The surface that this binder covered on its target, a TonB C-terminal domain-containing protein from Flavobacteriales, combined a helical stretch with the edge of a neighbouring strand. The binder, a 69-residue minibinder, laid a helix across this surface and paired a strand of its own with that edge.

Target sequence: MKKLLIFAVLMTSVNIFSQEAASANQEKIDINNTIYEDIPDKAEFPGGINAFRNNFSQTFKAGKVNGRGQIKSEVRFVVDQQGMITDITTIGENKSMNKEMERAIKAMSKTKWIPAKIDGQPVKFRFKLPITINLEN

Starting binder sequence: DDIEKLPNGDYRVLNRATVSVQDDGGELIQATAPGTVIVKGTLADAEEAEKELINALFREAFRLFNQMQ

Here is the predicted structure of the unmutated complex.
């Protein structure tokens, strides 16, 4: 690699070699320990995304959120190979919002999902749910 | 501020919340329910009524969002 980069005669050949090495490194990833995002066969809540959103809206208690103005949070969780929710985390500046986001997802965690798949094999999938509420003064 | 004790002992609850839901494409769906509700009972009853109004508004925002898909 280092000598080929130094003495590369054709830029096309160097680019192709670099792309093949990157692809080979990616193929050695342990699929059981990898958490996937943005793949075609995503994890799916029973009844689909609209059923998920409806259940979340019935579970999330926005009245427990303290503050005024625009309040943003993103809850993230992993759907494992058995379709169970794990690894619930939040990103946001409002603590009561983050707490209620996590509680709502945890309260929904008894429902088994359809796991994400690569080539028919179940894989771990990270789901992200960004929510913004505006609580006027 | 959002809960006012009235002379007759009831409480007026002001619903000033706007709930917005953003989809994956960045579209914003809003629901608002400005207005007042009269609550008979204690201050704690009025505080609970305020929370339930906000919860209902949140559910309505998601209902509208799902209908627009």
């Amino acid at each position: 690699m280092k000598k080929l980069l130094i003495f590369a005669v054709l830029m096309t050949s160097v680019n192709i070699f670099s792309q093949e090495a990157a692809s080979a490194n990616q193929e050695k990833i342990d699929i059981n320990n990898t958490i996937y995002e943005d793949i075609p066969d995503k994890a799916e809540f029973p009844g689909g995304i609209n059923a998920f959103r409806n259940n979340f809206s019935q579970t999330f208690k926005a009245g427990k959120v303290n503050g005024r103005g625009q309040i943003k949070s993103e809850v993230r969780f992993v759907v494992d190979q058995q379709g169970m929710i794990t690894d619930i985390t939040t990103i946001g500046e409002n603590k009561s919002m983050n707490k209620e986001m996590e509680r709502a997802i945890k309260a929904m965690s008894k429902t088994k999902w359809i796991p994400a798949k690569i080539d028919g094999q179940p894989v771990k999938f990270r789901f992200k749910l960004p929510i913004t509420i505006n609580l006027e003064n | 501020d959002d809960i006012e004790k009235l002379p007759n002992g009831d409480y007026r609850v002001l619903n000033r919340a706007t709930v917005s839901v953003q989809d994956d494409g960045g579209e914003l769906i809003q629901a608002t329910a400005p207005g007042t509700v009269i609550v008979k009972g204690t201050l704690a009853d009025a505080e609970e009524a305020e929370k339930e109004l906000i919860n209902a508004l949140f559910r309505e925002a998601f209902r509208l969002f799902n209908q627009m898909q």

All structures and changes in binding described here were predicted by computation, and none was confirmed by measurement.

In the starting model, binder Phe58 sat among target Phe56, Ser57, Phe60, Ala62, Ile131 and Ile133. On one side of it, binder Lys51, Ile54 and Asn55 met the target segment from Lys61 to Gly63. On the other, binder Arg59, Phe62, Phe65 and Asn66 followed the target helix from Gln58 back to Asn50. Binder Thr18 paired backbones with target Asn134, and binder Asp2 formed a salt bridge with target Arg68. Each design below was made from, and compared with, the best one so far, called the parent.

The predicted binding verdict on F62M, in the binder's helix, was an improvement. Phe62 had rested against target Arg53, Phe56, Ser57 and Ile131, whereas methionine kept only Arg53 and Ser57. The contacts alone did not explain the gain, though a flexible, unbranched side chain may have fitted against the target helix more easily than a rigid ring. This design became the parent.

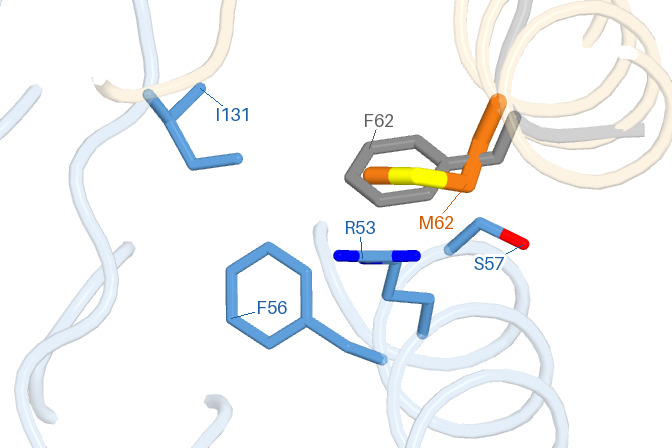
F62M beside target Arg53, Phe56, Ser57 and Ile131, with the old side chain in gray, the new one in orange and target residues in blue. Dashes in these pictures mark polar contacts in a single prediction; a bond that most other predictions lack is treated as absent in the text.

D2A, in the binder's opening loop, came in with no predicted change from the parent. In this parent Asp2 only grazed target Asn137, and alanine did the same, so the lost charge apparently had little to do. Binder Ile54 gained a contact with target Leu135, but the edit was not kept.

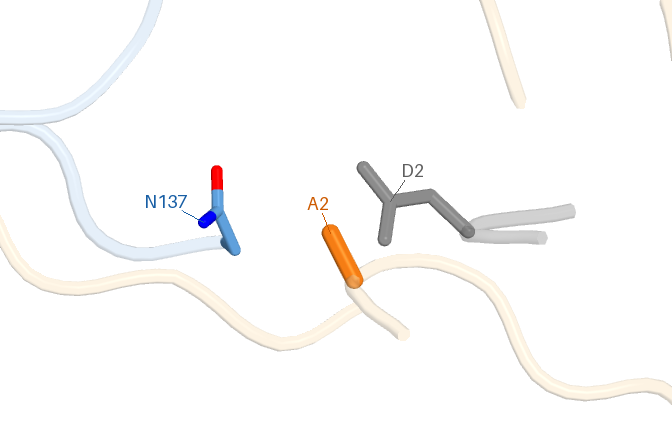
D2A with target Asn137.

As a variant of the parent, M62S was predicted to be a far weaker binder. Methionine had lain against target Arg53 and Ser57, while serine scarcely reached Ser57. One helical turn away, binder Asn66 also lost its hydrogen bond and packing with target Asn50. A small polar side chain probably left this patch uncovered and loosened the end of the helix. Met62 stayed.

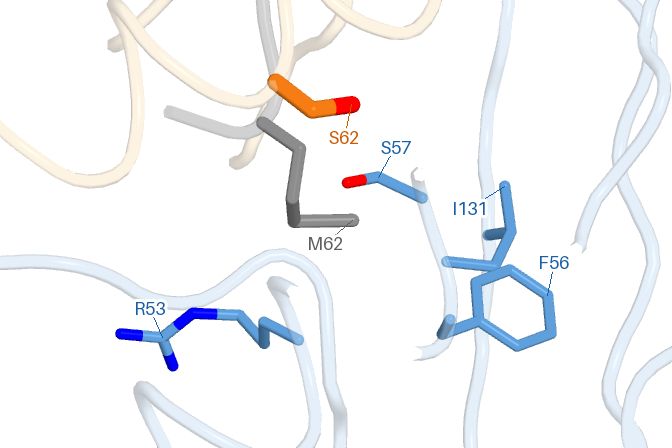
M62S with target Arg53, Phe56, Ser57 and Ile131.

For Q22P, in the binder's second strand, computed binding held steady. Glutamine had only brushed target Pro130, and proline settled against it. Binder Asp1 gained a backbone hydrogen bond to target Asn137, and binder Leu14 and Ile54 picked up packing with target Asn137 and Leu135, respectively. The added contacts brought no net advantage, and the parent was retained.

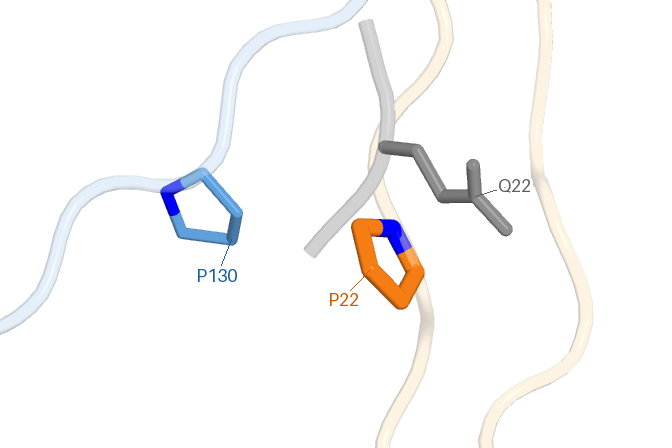
Q22P with target Pro130, the old binder superimposed on the new pose.

F65W, near the end of the binder's helix, registered as a predicted regression from the parent. Both rings lay against target Arg53, so the contacts offered no clear cause. The larger indole may have been harder to accommodate while reaching no new partner. The edit was dropped.

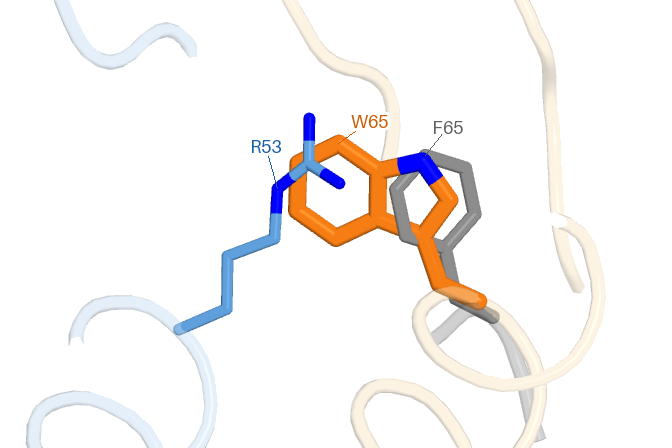
F65W with target Arg53.

The R16N variant was expected to bind as effectively as the parent. On the binder's second strand, Arg16 had made glancing contact with target Glu136 and Asn137, and asparagine still skimmed Glu136. Opposite charges can be neighbours without forming a salt bridge, and this pair seemed to contribute little. The parent was unchanged.

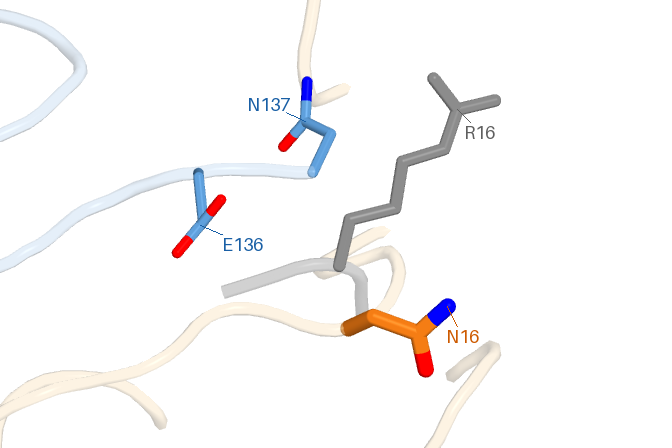
R16N with target Glu136 and Asn137.

The verdict on N66T, late in the binder's helix, was that predicted binding worsened. Asn66 had hydrogen-bonded to the backbone of target Asn50 and leaned on both Asn50 and Arg53. Threonine kept only the packing with Asn50. Its hydroxyl sits closer to the main chain than asparagine's amide does, and probably could not span the same gap. Asn66 was retained.

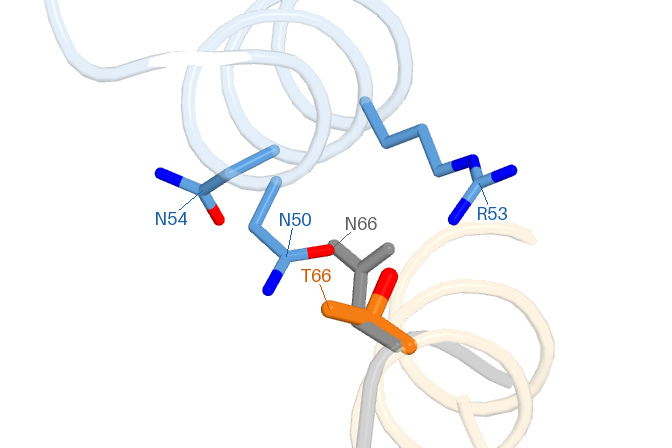
N66T with target Asn50, Arg53 and Asn54.

N55H, in the binder's helix, came in as a large predicted regression. Asn55 had hydrogen-bonded to the backbone of target Ala62 and Gly63 while resting against Lys61. Histidine kept the Lys61 contact but bonded to the backbone of target Phe60 instead, and binder Val19 gained packing with target Ile133. The compact amide apparently matched this stretch of backbone in a way that the bulkier ring could not, suggesting that hydrogen bonds here were not interchangeable. The edit was discarded.

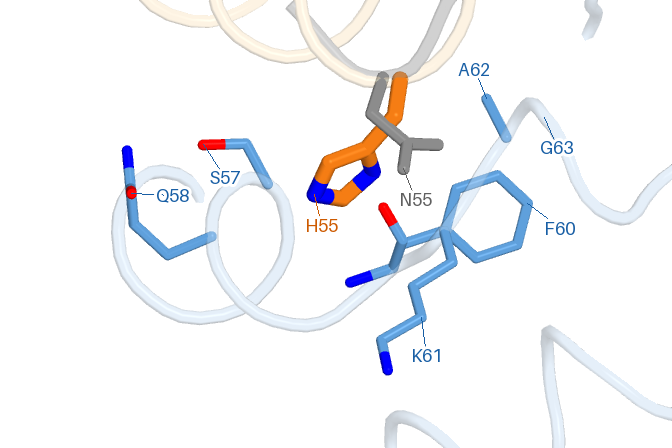
N55H with target Ser57, Gln58, Phe60, Lys61, Ala62 and Gly63.

With L6D, in its first strand, the binder was modelled as binding more weakly than the parent. Neither leucine nor aspartate made consistent contact with the target, so the interface did not explain the result. Aspartate is generally a poor strand former, and it may have unsettled the binder's own fold. Leu6 stayed.

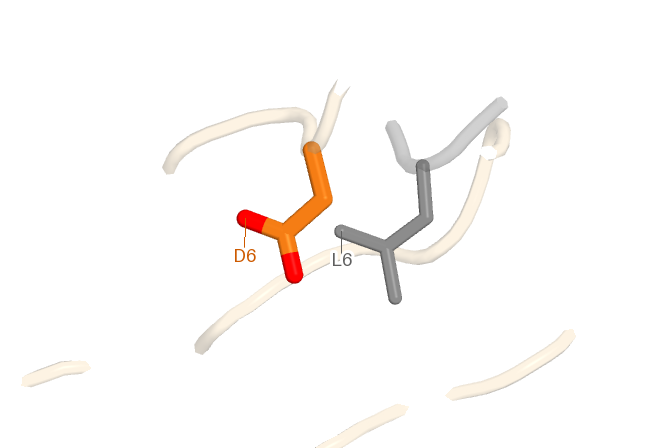
L6D, with no target residue near enough to be drawn.

For K51T, in the binder's helix, the computed verdict was weaker binding. Lysine and threonine both lay against target Gly63, and binder Asp2 gained packing with target Asn137, so no lost contact accounted for the decline. Threonine branches close to the backbone and tends to suit helices less well than lysine, which may have mattered here. The edit was not carried forward.

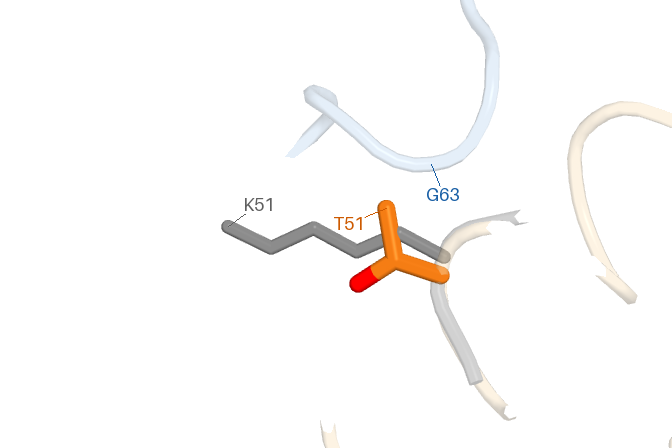
K51T with target Gly63.

I54M, one turn further along the binder's helix, marked a predicted step back from the parent. Isoleucine had covered target Ala62 and Gly63. Methionine kept Ala62, gave up Gly63 and reached target Leu135, and the binder shifted on the target. The compact, branched isoleucine may have seated the helix in a way that the longer chain did not. Ile54 was kept.

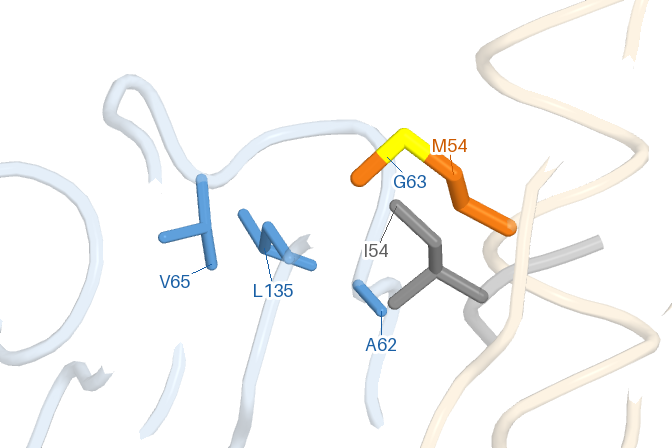
I54M with target Ala62, Gly63, Val65 and Leu135, the old binder superimposed on the new pose.

As a variant of the parent, N66Y was predicted to bind far more weakly. Asparagine had supplied a hydrogen bond to the backbone of target Asn50 and packing with Asn50 and Arg53. With tyrosine, the binder could not be placed reliably, so its new contacts were unknown. Taken with the threonine result, this suggested that the position depended on the size and reach of the amide. The parent stood.

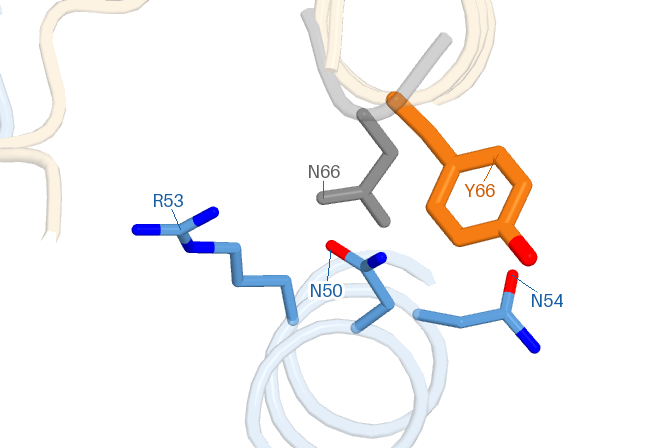
N66Y with target Asn50, Arg53 and Asn54.

The predicted binding verdict on F65I, in the binder's helix, was a large improvement. Isoleucine rested against target Arg53, as phenylalanine had, and the differences appeared elsewhere. Binder Gln22 gained a backbone hydrogen bond to Arg53 and packing with target Pro130, while binder Ile54 reached target Leu135. A smaller hydrophobic side chain may have left Arg53 room to meet the binder's strand, a reading that also fitted the poorer result with bulky tryptophan. The F62M/F65I design became the parent.

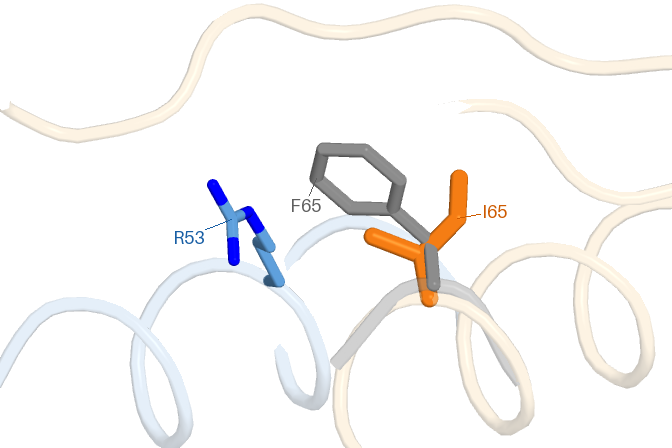
F65I with target Arg53.

M62L registered no predicted change from this new parent. Methionine had touched target Arg53 and Ser57, while leucine kept only Ser57, and binder Phe58 lost its contact with target Ile131. Set beside the phenylalanine and serine results, this implied that a medium-sized aliphatic side chain mattered more than the exact contacts it made. Met62 remained.

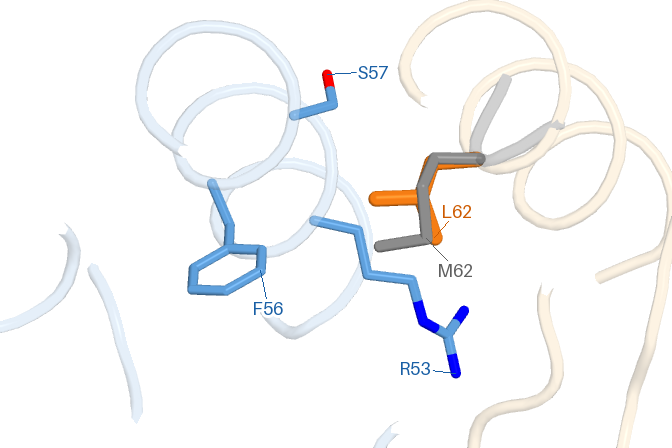
M62L with target Arg53, Phe56 and Ser57.

Carrying V19L in its second strand, the binder was expected to be as effective as the parent. Valine had barely reached target Ile131 and Thr132. The longer leucine packed against Ile131, but binder Phe58 lost its own contact with that residue. One hydrophobic contact seemed simply to replace another, and the edit was not kept.

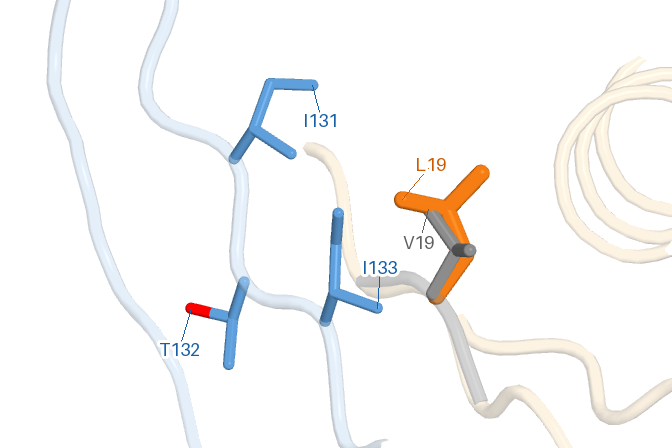
V19L with target Ile131, Thr132 and Ile133.

For L14M, on the same binder strand, predicted binding was steady. Leucine had lain against target Asn137, and methionine only grazed it. That contact, at the very end of the target chain, probably contributed little. Leu14 stayed.

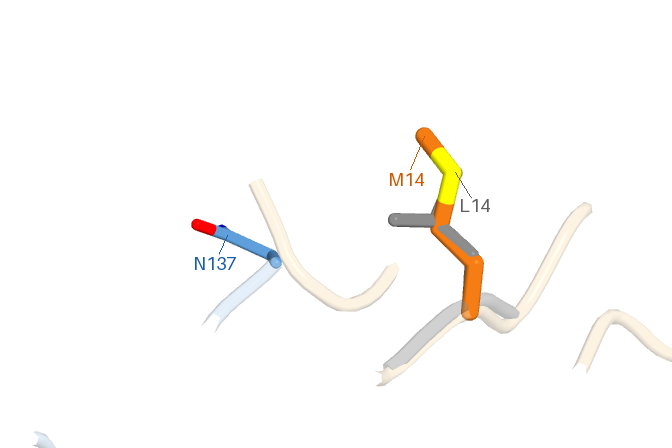
L14M with target Asn137.

K51E, in the binder's helix, came in level with the parent in predicted binding. Glutamate preserved the packing with target Gly63 and added both packing and a salt bridge with target Lys64. Exposed salt bridges often yield little, because both charges must give up contact with water. Since lysine and glutamate served alike where threonine had fallen short, a long, helix-friendly side chain seemed more important than its charge. The edit was not adopted.

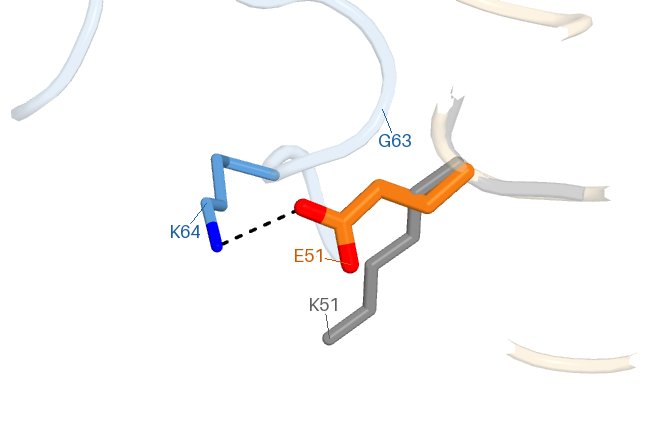
K51E with target Gly63 and Lys64.

The best design of the series was F62M/F65I, which ranked far above the start in predicted binding and had a confidently modelled interface.

Its sequence: DDIEKLPNGDYRVLNRATVSVQDDGGELIQATAPGTVIVKGTLADAEEAEKELINALFREAMRLINQMQ

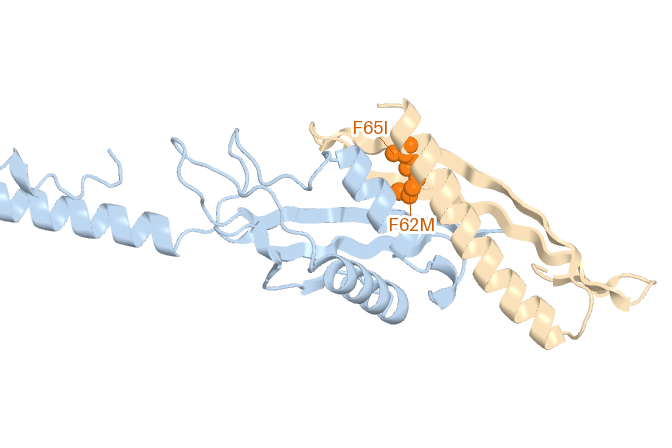
The whole final complex, with the target in pale blue, the binder in pale orange and the side chains changed by F62M/F65I as orange spheres.

Against this target, the predictions favored a helix with a hydrophobic centre and a polar anchor on either side. Binder Phe58 occupied the centre, among target Phe56, Phe60, Ile131 and Ile133, although no edit tested it. The anchors were binder Asn55, bonded to the backbone of target Ala62 and Gly63, and binder Asn66, bonded to the backbone of target Asn50. Between them, moderate aliphatic side chains were preferred: methionine or leucine at binder position 62, and isoleucine at 65, beside target Arg53. Earlier in the helix, the predictions favored isoleucine at 54 and accepted either lysine or glutamate at 51.

Alongside the helix, binder Arg16, Thr18 and Ser20 paired backbones with target Glu136, Asn134 and Thr132, respectively. Such pairing depends little on side chains, which may explain why the edits tried along that strand were neutral. Binder Asp2 and Glu50 also formed salt bridges with target Arg68 in the final model, though their worth was not isolated.

The choices that the predictions disfavored in the binder were aromatic bulk at 62, 65 or 66, serine at 62, histidine at 55, threonine at 51 or 66, methionine at 54, and aspartate in place of Leu6. Overall, they rewarded keeping both asparagine anchors and fitting moderately sized hydrophobic side chains against the target helix, while added contacts alone were no guarantee of a gain.